Student: The target is a uracil DNA glycosylase superfamily protein from Hyphomicrobiales.

Target sequence: MARRWRGDQWGDSSNVLGGLRLLVLGESHYHETAPIGTDIPDMTEQVVSHHLAGGNYQFFSRIERLVMGEGARYQPAEFWHSVVFYNYIPVVAANTSRKRPPDELWYGVAPRLFQDLVKQIEAEAILVCGTQLWRRMPAGLVERHDAYQAGGRGWREREYEVAMPYRAIAAHIPHPSGSFGWSFERCRPVIQHLKRRVDEVRAELDAPPIAPGH

Starting minibinder: SISFQFMLNGEYYAEAKLTDEQLEEFEKLEDMLEEIMDGDLSDETRREMMREFMRRFRRFLREVRRSQ

Modelled complex:
Amino acid sequence: MARRWRGDQWGDSSNVLGGLRLLVLGESHYHETAPIGTDIPDMTEQVVSHHLAGGNYQFFSRIERLVMGEGARYQPAEFWHSVVFYNYIPVVAANTSRKRPPDELWYGVAPRLFQDLVKQIEAEAILVCGTQLWRRMPAGLVERHDAYQAGGRGWREREYEVAMPYRAIAAHIPHPSGSFGWSFERCRPVIQHLKRRVDEVRAELDAPPIAPGH
Amino acid sequence: SISFQFMLNGEYYAEAKLTDEQLEEFEKLEDMLEEIMDGDLSDETRREMMREFMRRFRRFLREVRRSQ
Repeated sequence: MARRWRGDQWGDSSNVLGGLRLLVLGESHYHETAPIGTDIPDMTEQVVSHHLAGGNYQFFSRIERLVMGEGARYQPAEFWHSVVFYNYIPVVAANTSRKRPPDELWYGVAPRLFQDLVKQIEAEAILVCGTQLWRRMPAGLVERHDAYQAGGRGWREREYEVAMPYRAIAAHIPHPSGSFGWSFERCRPVIQHLKRRVDEVRAELDAPPIAPGH
Repeated sequence: SISFQFMLNGEYYAEAKLTDEQLEEFEKLEDMLEEIMDGDLSDETRREMMREFMRRFRRFLREVRRSQ
């Protein structure tokens, strides 16, 4: 199974995310020649490294700009070394970037590996990069409809278990390179929501127990 | 107003600010696409609906460009 990308400054309070434990979740890999289902353990790491070496992939560049905000100064390496990146389907899923993964790859080990990863890295926030990915993922502990507003519509939030009461807050955006229309302005409230919810969860974990009868 | 970057055939097509009416139409197109992709449809019905989606999306893009 392809290993997640783990940034060298993951969780470091001095990183460009201030130590926010952000998991960036993609859908799948494609490979021009490897058979579908092929296990390439370092494939995710190779793709991120190639982007940082000047590959300039739209998928990664749009995520950087979205999370860091308009006008922010940063180097791509500073961003990607502050996050974990993982593809939900951790094997070769297609031979072109325009093909959907076979349905059997969605139903196998992918849900369990995702939930295991969330716990292992102690994720605080999960940015889900794609509407199809969001619909195919496990329901989590809780799902809230209309949790926040973006572009005139309500959006959903999920909570995934880490170690109760500690949980990760997830929200989704359209696929950064595969969608028919992309708007930083419509997606920016998703980032704001994730940061706000993480602050709330952190505060809950630090609060003293509420005395009975308050 | 909300600015969008639109893709057609996997390539950059245009960037435009949408009116509220145009945003509503784009969101209807997104909903249509989700039904096509996730609906319990025969292969023939899915292909026909995808052709209709593409016709409407191309028309939408022309109208958006004219309004710029």

Tutor: All structures and substitution effects here are computed predictions, not measurements.

Student: Does the F26->I/F53->Y variant bind less or more avidly than the starting design?

Tutor: Far less avidly, by prediction, so the start remains our baseline. Binder F26 in the first helix rests on target G181, and binder F53 in the second rests on target F180. The variant has no reliable docked position. A branched isoleucine or an added hydroxyl may spoil this nonpolar fit.

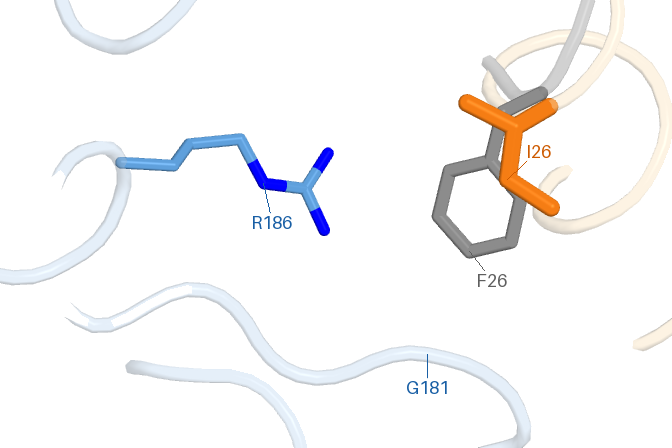
F26->I is overlaid on the baseline pose near target G181 and R186, with the old side chain gray, the new one orange and target residues blue. Each close-up shows one of several predicted models, with close polar atoms joined by dashes; the text follows the consensus of the predictions, so the two can differ.

Student: Up, down or flat: how does L23->E affect binding?

Tutor: Predicted binding goes sharply down. Binder L23, in the first helix, lies against target G151, and with glutamate no convincing complex forms. Glycine offers no side chain to pair with a charge, so this spot probably suits a nonpolar residue.

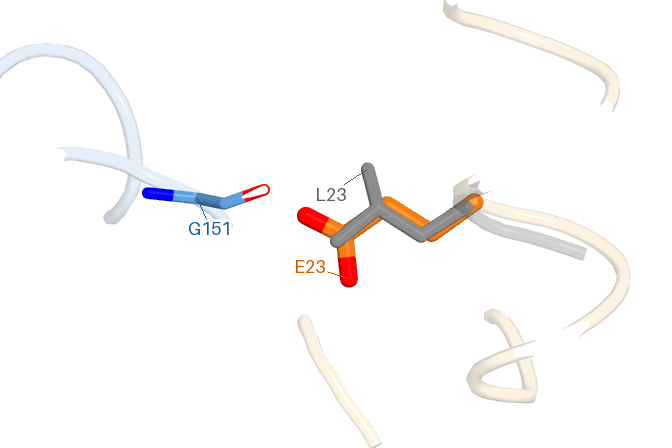
L23->E is overlaid on the baseline pose beside target G151.

Student: What happens to binding when the binder carries E24->Q?

Tutor: It is predicted to improve, and this variant becomes the baseline. The substitution removes a negative charge from the first helix, but neither residue consistently touches the target, so the contacts don't explain the gain.

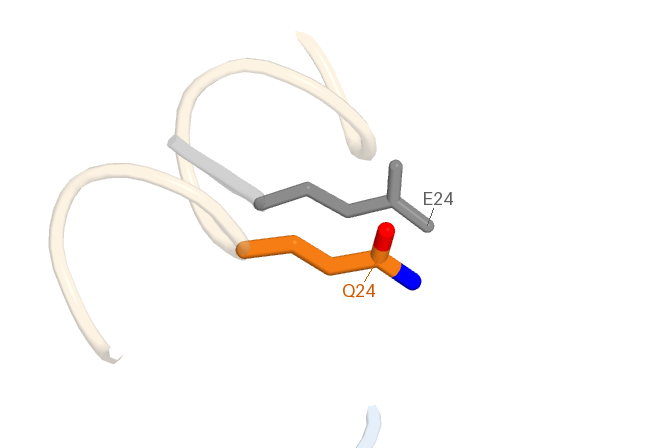
E24->Q is shown with no target residue near enough to draw.

Student: Give me a call on E27->Y/E34->L: keep, cut or indifferent?

Tutor: Indifferent; modelled binding is about flat, and the baseline stays. In the binder's first helix, Y27 trades salt bridges with target R153 and R186 for hydrogen bonds to the A150 and G151 backbone, while lying against G151, R153 and W155. Binder L34 loses the salt bridge to target R135 but touches Q132 as well as T131 and R135. Gains and losses may cancel.

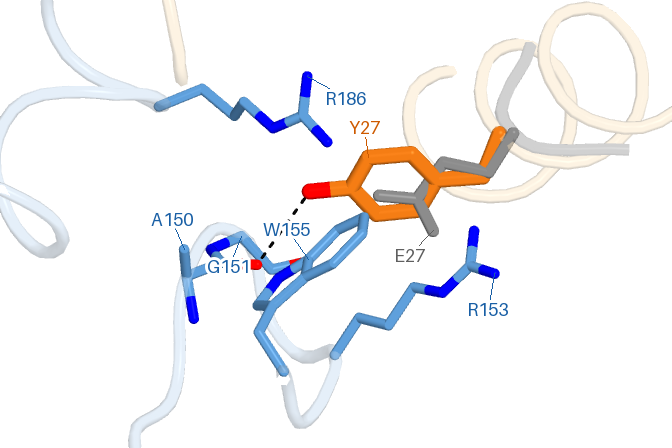
E27->Y is shown with target A150, G151, R153, W155 and R186.

Student: Is binding lost with F4->L/E27->Y/E34->N?

Tutor: Yes, predicted binding declines steeply. In the binder's first strand, F4 spans target G181, W182, S183 and R186, whereas leucine reaches only W182 and S183. Binder Y27 again gives up its salt bridges, and N34 only grazes target T131 and R135. Since Y27 is tolerated in the previous variant, the thinner packing at positions 4 and 34 is the likelier cause.

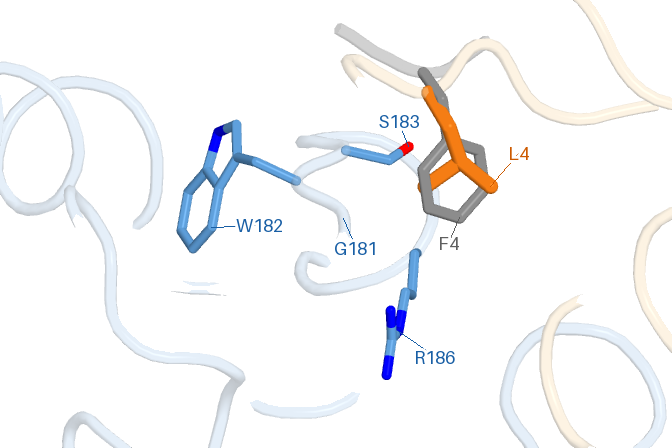
F4->L is shown with target G181, W182, S183 and R186.

Student: Does I2->M/Q5->E/M7->Y bind less or more avidly than the baseline?

Tutor: More avidly, the prediction says, and all three first-strand substitutions carry forward. Binder M2 settles against target G151, E185 and R186, which isoleucine only brushes. Binder E5 turns a hydrogen bond with target R62 into a salt bridge. Binder Y7 leans on that arginine and hydrogen-bonds to it and target Q58. Backbone pairing with target W182 and F180 persists, so the new side chains plausibly reinforce an already paired strand, though none can be credited alone.

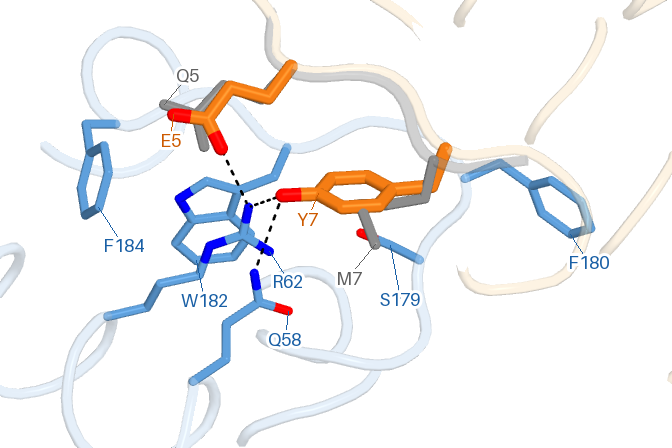
Q5->E/M7->Y is shown with target Q58, R62, S179, F180, W182 and F184.

Student: Up, down or flat for E25->Q/E34->L?

Tutor: Up in predicted binding, making this the baseline. Position 25, in the first helix, has no lasting target contact before or after. Binder L34 again exchanges a salt bridge for broader packing across target T131, Q132 and R135, and now binder E35 takes over the pairing with R135. Leucine may suit the hydrocarbon parts of those polar side chains, but its effect isn't separated from that of binder Q25.

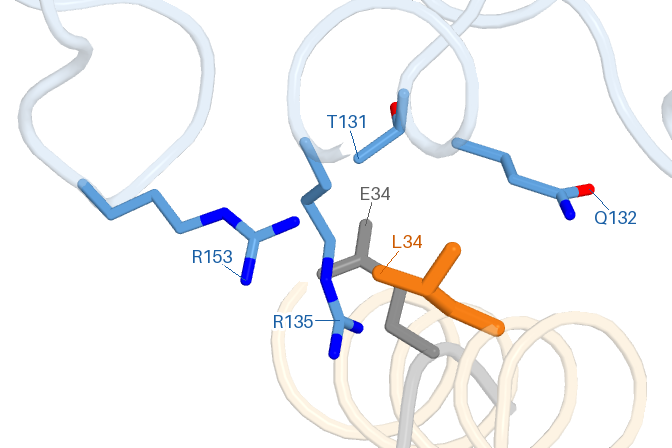
E34->L is shown with target T131, Q132, R135 and R153.

Student: What happens to binding with F26->K?

Tutor: It is expected to deteriorate badly, with no dependable bound arrangement. A flexible, charged side chain replaces the ring covering target G181. Together with the earlier isoleucine variant, this suggests that the glycine is best met by a flat, nonpolar face.

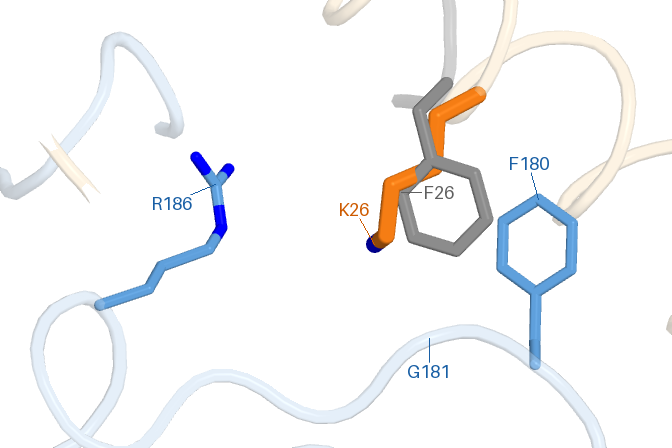
F26->K is shown with target F180, G181 and R186.

Student: Keep, cut or indifferent on M2->E/F4->S?

Tutor: Cut; computed binding worsens greatly, and the binder finds no clear place on the target. In the baseline's first strand, M2 touches target G151, E185 and R186, and binder F4 covers target G181, W182, S183 and R186. Serine is probably too small to replace that ring, and glutamate may be repelled by target E185. The two effects can't be told apart here.

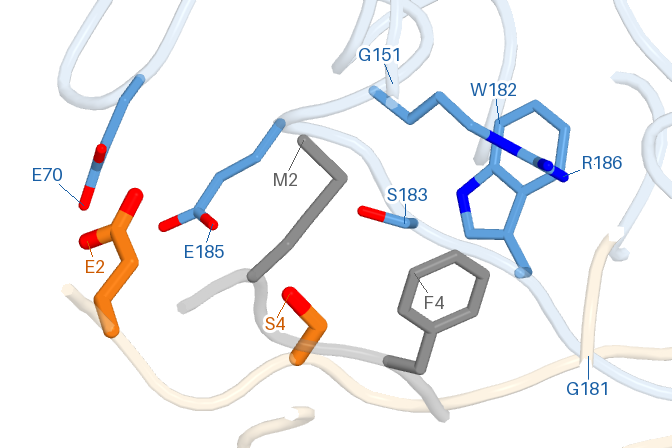
M2->E/F4->S is overlaid on the baseline pose near target G151, G181, W182, S183, E185 and R186.

Student: Is binding lost with E30->R/L33->Y?

Tutor: Yes, modelled binding falls a long way, and the binder's placement becomes uncertain. In the baseline's first helix, E30 forms a salt bridge with target R186, and L33 sits against target F180. Arginine could turn attraction into repulsion, while tyrosine could crowd the target's ring. Either might account for the drop.

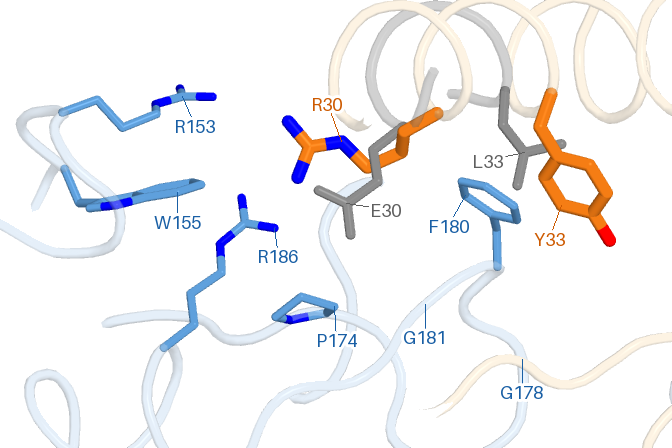
E30->R/L33->Y is shown with target R153, W155, P174, G178, F180, G181 and R186.

Student: Does L23->K/L34->S bind less or more avidly than the baseline?

Tutor: Less avidly, according to the prediction. Binder K23 hydrogen-bonds to the backbone of target G151, where leucine simply rests, and lies along target R186. Binder S34 swaps packing across target T131, Q132 and R135 for a hydrogen bond to R135. Elsewhere, binder F4 loses touch with target W182, and binder E35 loses its salt bridge to target R135. The new polar contacts seem not to make up for these losses.

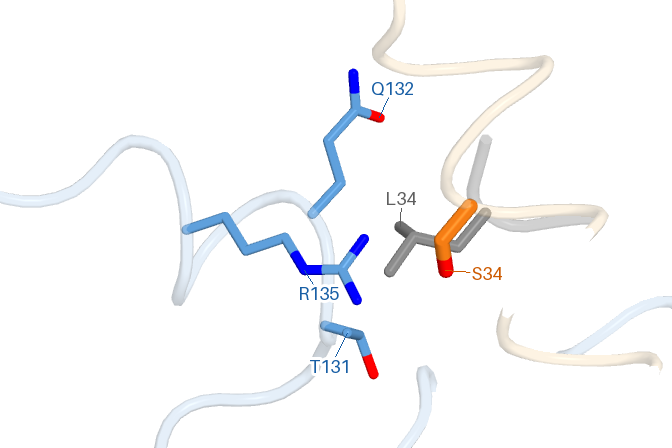
L34->S is shown with target T131, Q132 and R135.

Student: Up, down or flat with S3->R/E30->V?

Tutor: Far down in computed binding, with no trustworthy complex. Binder S3, in the first strand, takes part in backbone hydrogen bonds with target S183 and E185, and a bulky, positive arginine might disturb that fit. Valine at binder position 30 cannot form the salt bridge to target R186. Both variants that remove E30 fare poorly, hinting that the acid matters, though each carries another substitution.

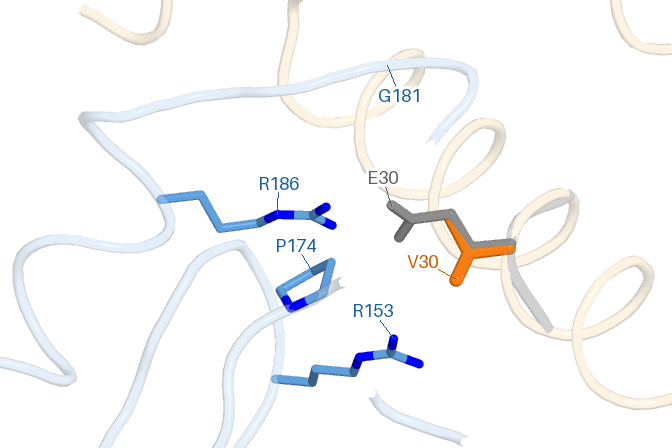
E30->V is overlaid on the baseline pose near target R153, P174, G181 and R186.

Student: What happens to binding when the binder carries S3->L/F6->W/L23->T?

Tutor: It is predicted to deteriorate severely, leaving the docking unresolved. Leucine replaces the small serine beside target S183 and E185. Tryptophan enlarges the first-strand ring that meets target G181, and threonine shortens the helix side chain that meets target G151. Crowding along the strand or lost packing from the helix could be responsible.

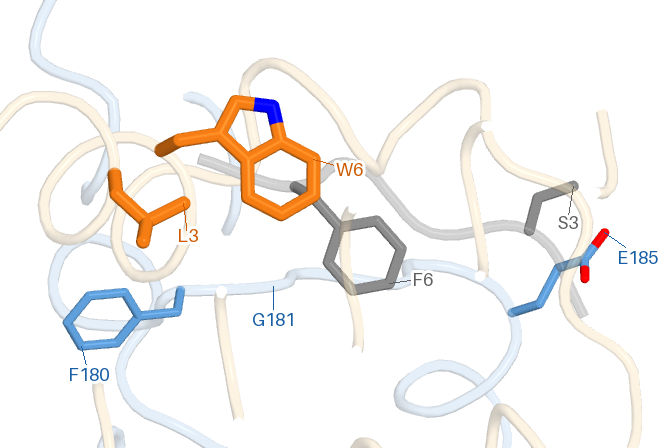
S3->L/F6->W is overlaid on the baseline pose near target F180, G181 and E185.

Student: What is your call on E5->D: keep, cut or indifferent?

Tutor: Indifferent; expected binding is roughly level, so the baseline retains E5. The shorter aspartate loses the salt bridge to target R62 but preserves the strand's backbone pairing with target W182. That suggests this salt bridge contributes little by itself.

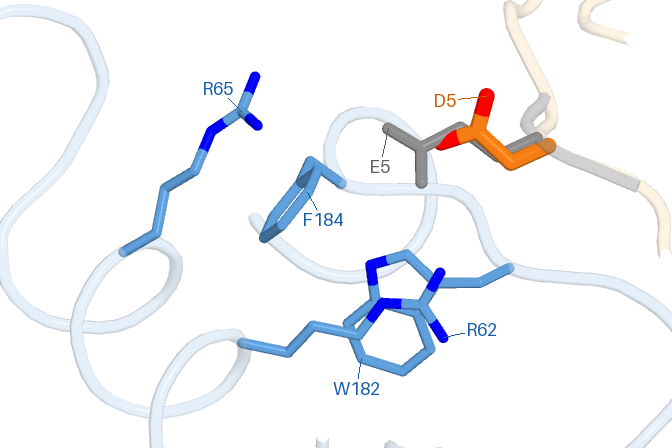
E5->D is shown with target R62, R65, W182 and F184.

Student: Is binding lost with Y7->H/E27->L/M37->E?

Tutor: Yes, predicted binding declines. Binder H7 keeps the backbone bond to target F180 but lacks tyrosine's contacts with target Q58 and R62. Binder L27 gives up the salt bridge to target R186, instead touching G152 and R153, with a backbone hydrogen bond to the latter. Further along the first helix, E37 gains a backbone hydrogen bond with target R100, which methionine only skims. Binder L34, E35 and D38 also lose contacts with target Q132 or R135. The missing tyrosine may matter, but no single cause is isolated.

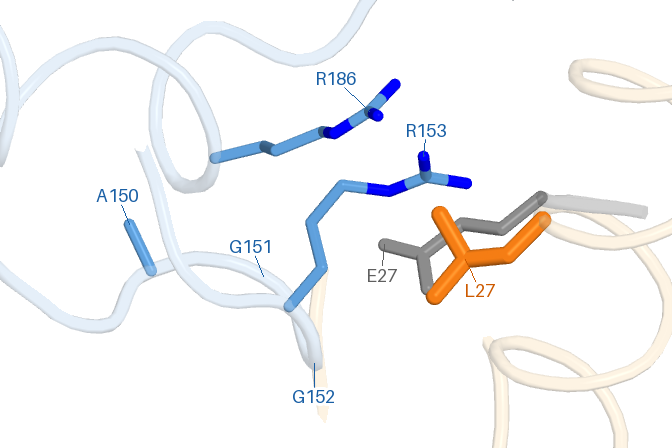
E27->L is shown with target A150, G151, G152, R153 and R186.

Student: Which design is best overall?

Tutor: The one carrying I2->M/Q5->E/M7->Y/E24->Q/E25->Q/E34->L. It is predicted to bind far better than the start, and its interface is modelled with confidence.

Final minibinder: SMSFEFYLNGEYYAEAKLTDEQLQQFEKLEDMLLEIMDGDLSDETRREMMREFMRRFRRFLREVRRSQ

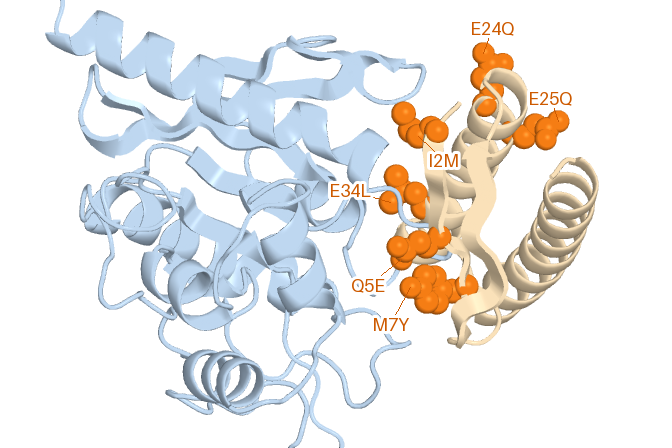
The whole final complex is shown with the target pale blue, the binder pale orange and the side chains that differ from the start as orange spheres.

Student: So what does this target want from a binder?

Tutor: The predictions favor a strand that hydrogen-bonds along the target loop from F180 to S183, using binder positions 3, 5 and 7, with nonpolar side chains enclosing that loop. Binder phenylalanines 4, 6 and 26 cover target G181, while binder L33, M50, F53, M54 and F57 surround target F180. At the edges, they favor binder M2 and L23 against target G151, a tyrosine at 7 reaching target Q58 and R62, and a leucine at 34 across target T131, Q132 and R135.

The target's arginines are met by binder acids: E27 and E30 at target R186, D31 at target R153, and E35 and D38 at target R135. Of these, E30 looks worth preserving, whereas the salt bridges from binder positions 5 and 27 seem more dispensable. Glutamines at binder positions 24 and 25 accompany predicted gains without lasting target contact.

The predictions argue against charges at binder positions 23 and 26. Less certainly, because those substitutions come in combination, they also argue against shrinking F4, removing the acid at 30, putting small polar residues at 34, or enlarging the side chains at 3, 6, 33 and 53 that already fit around the loop.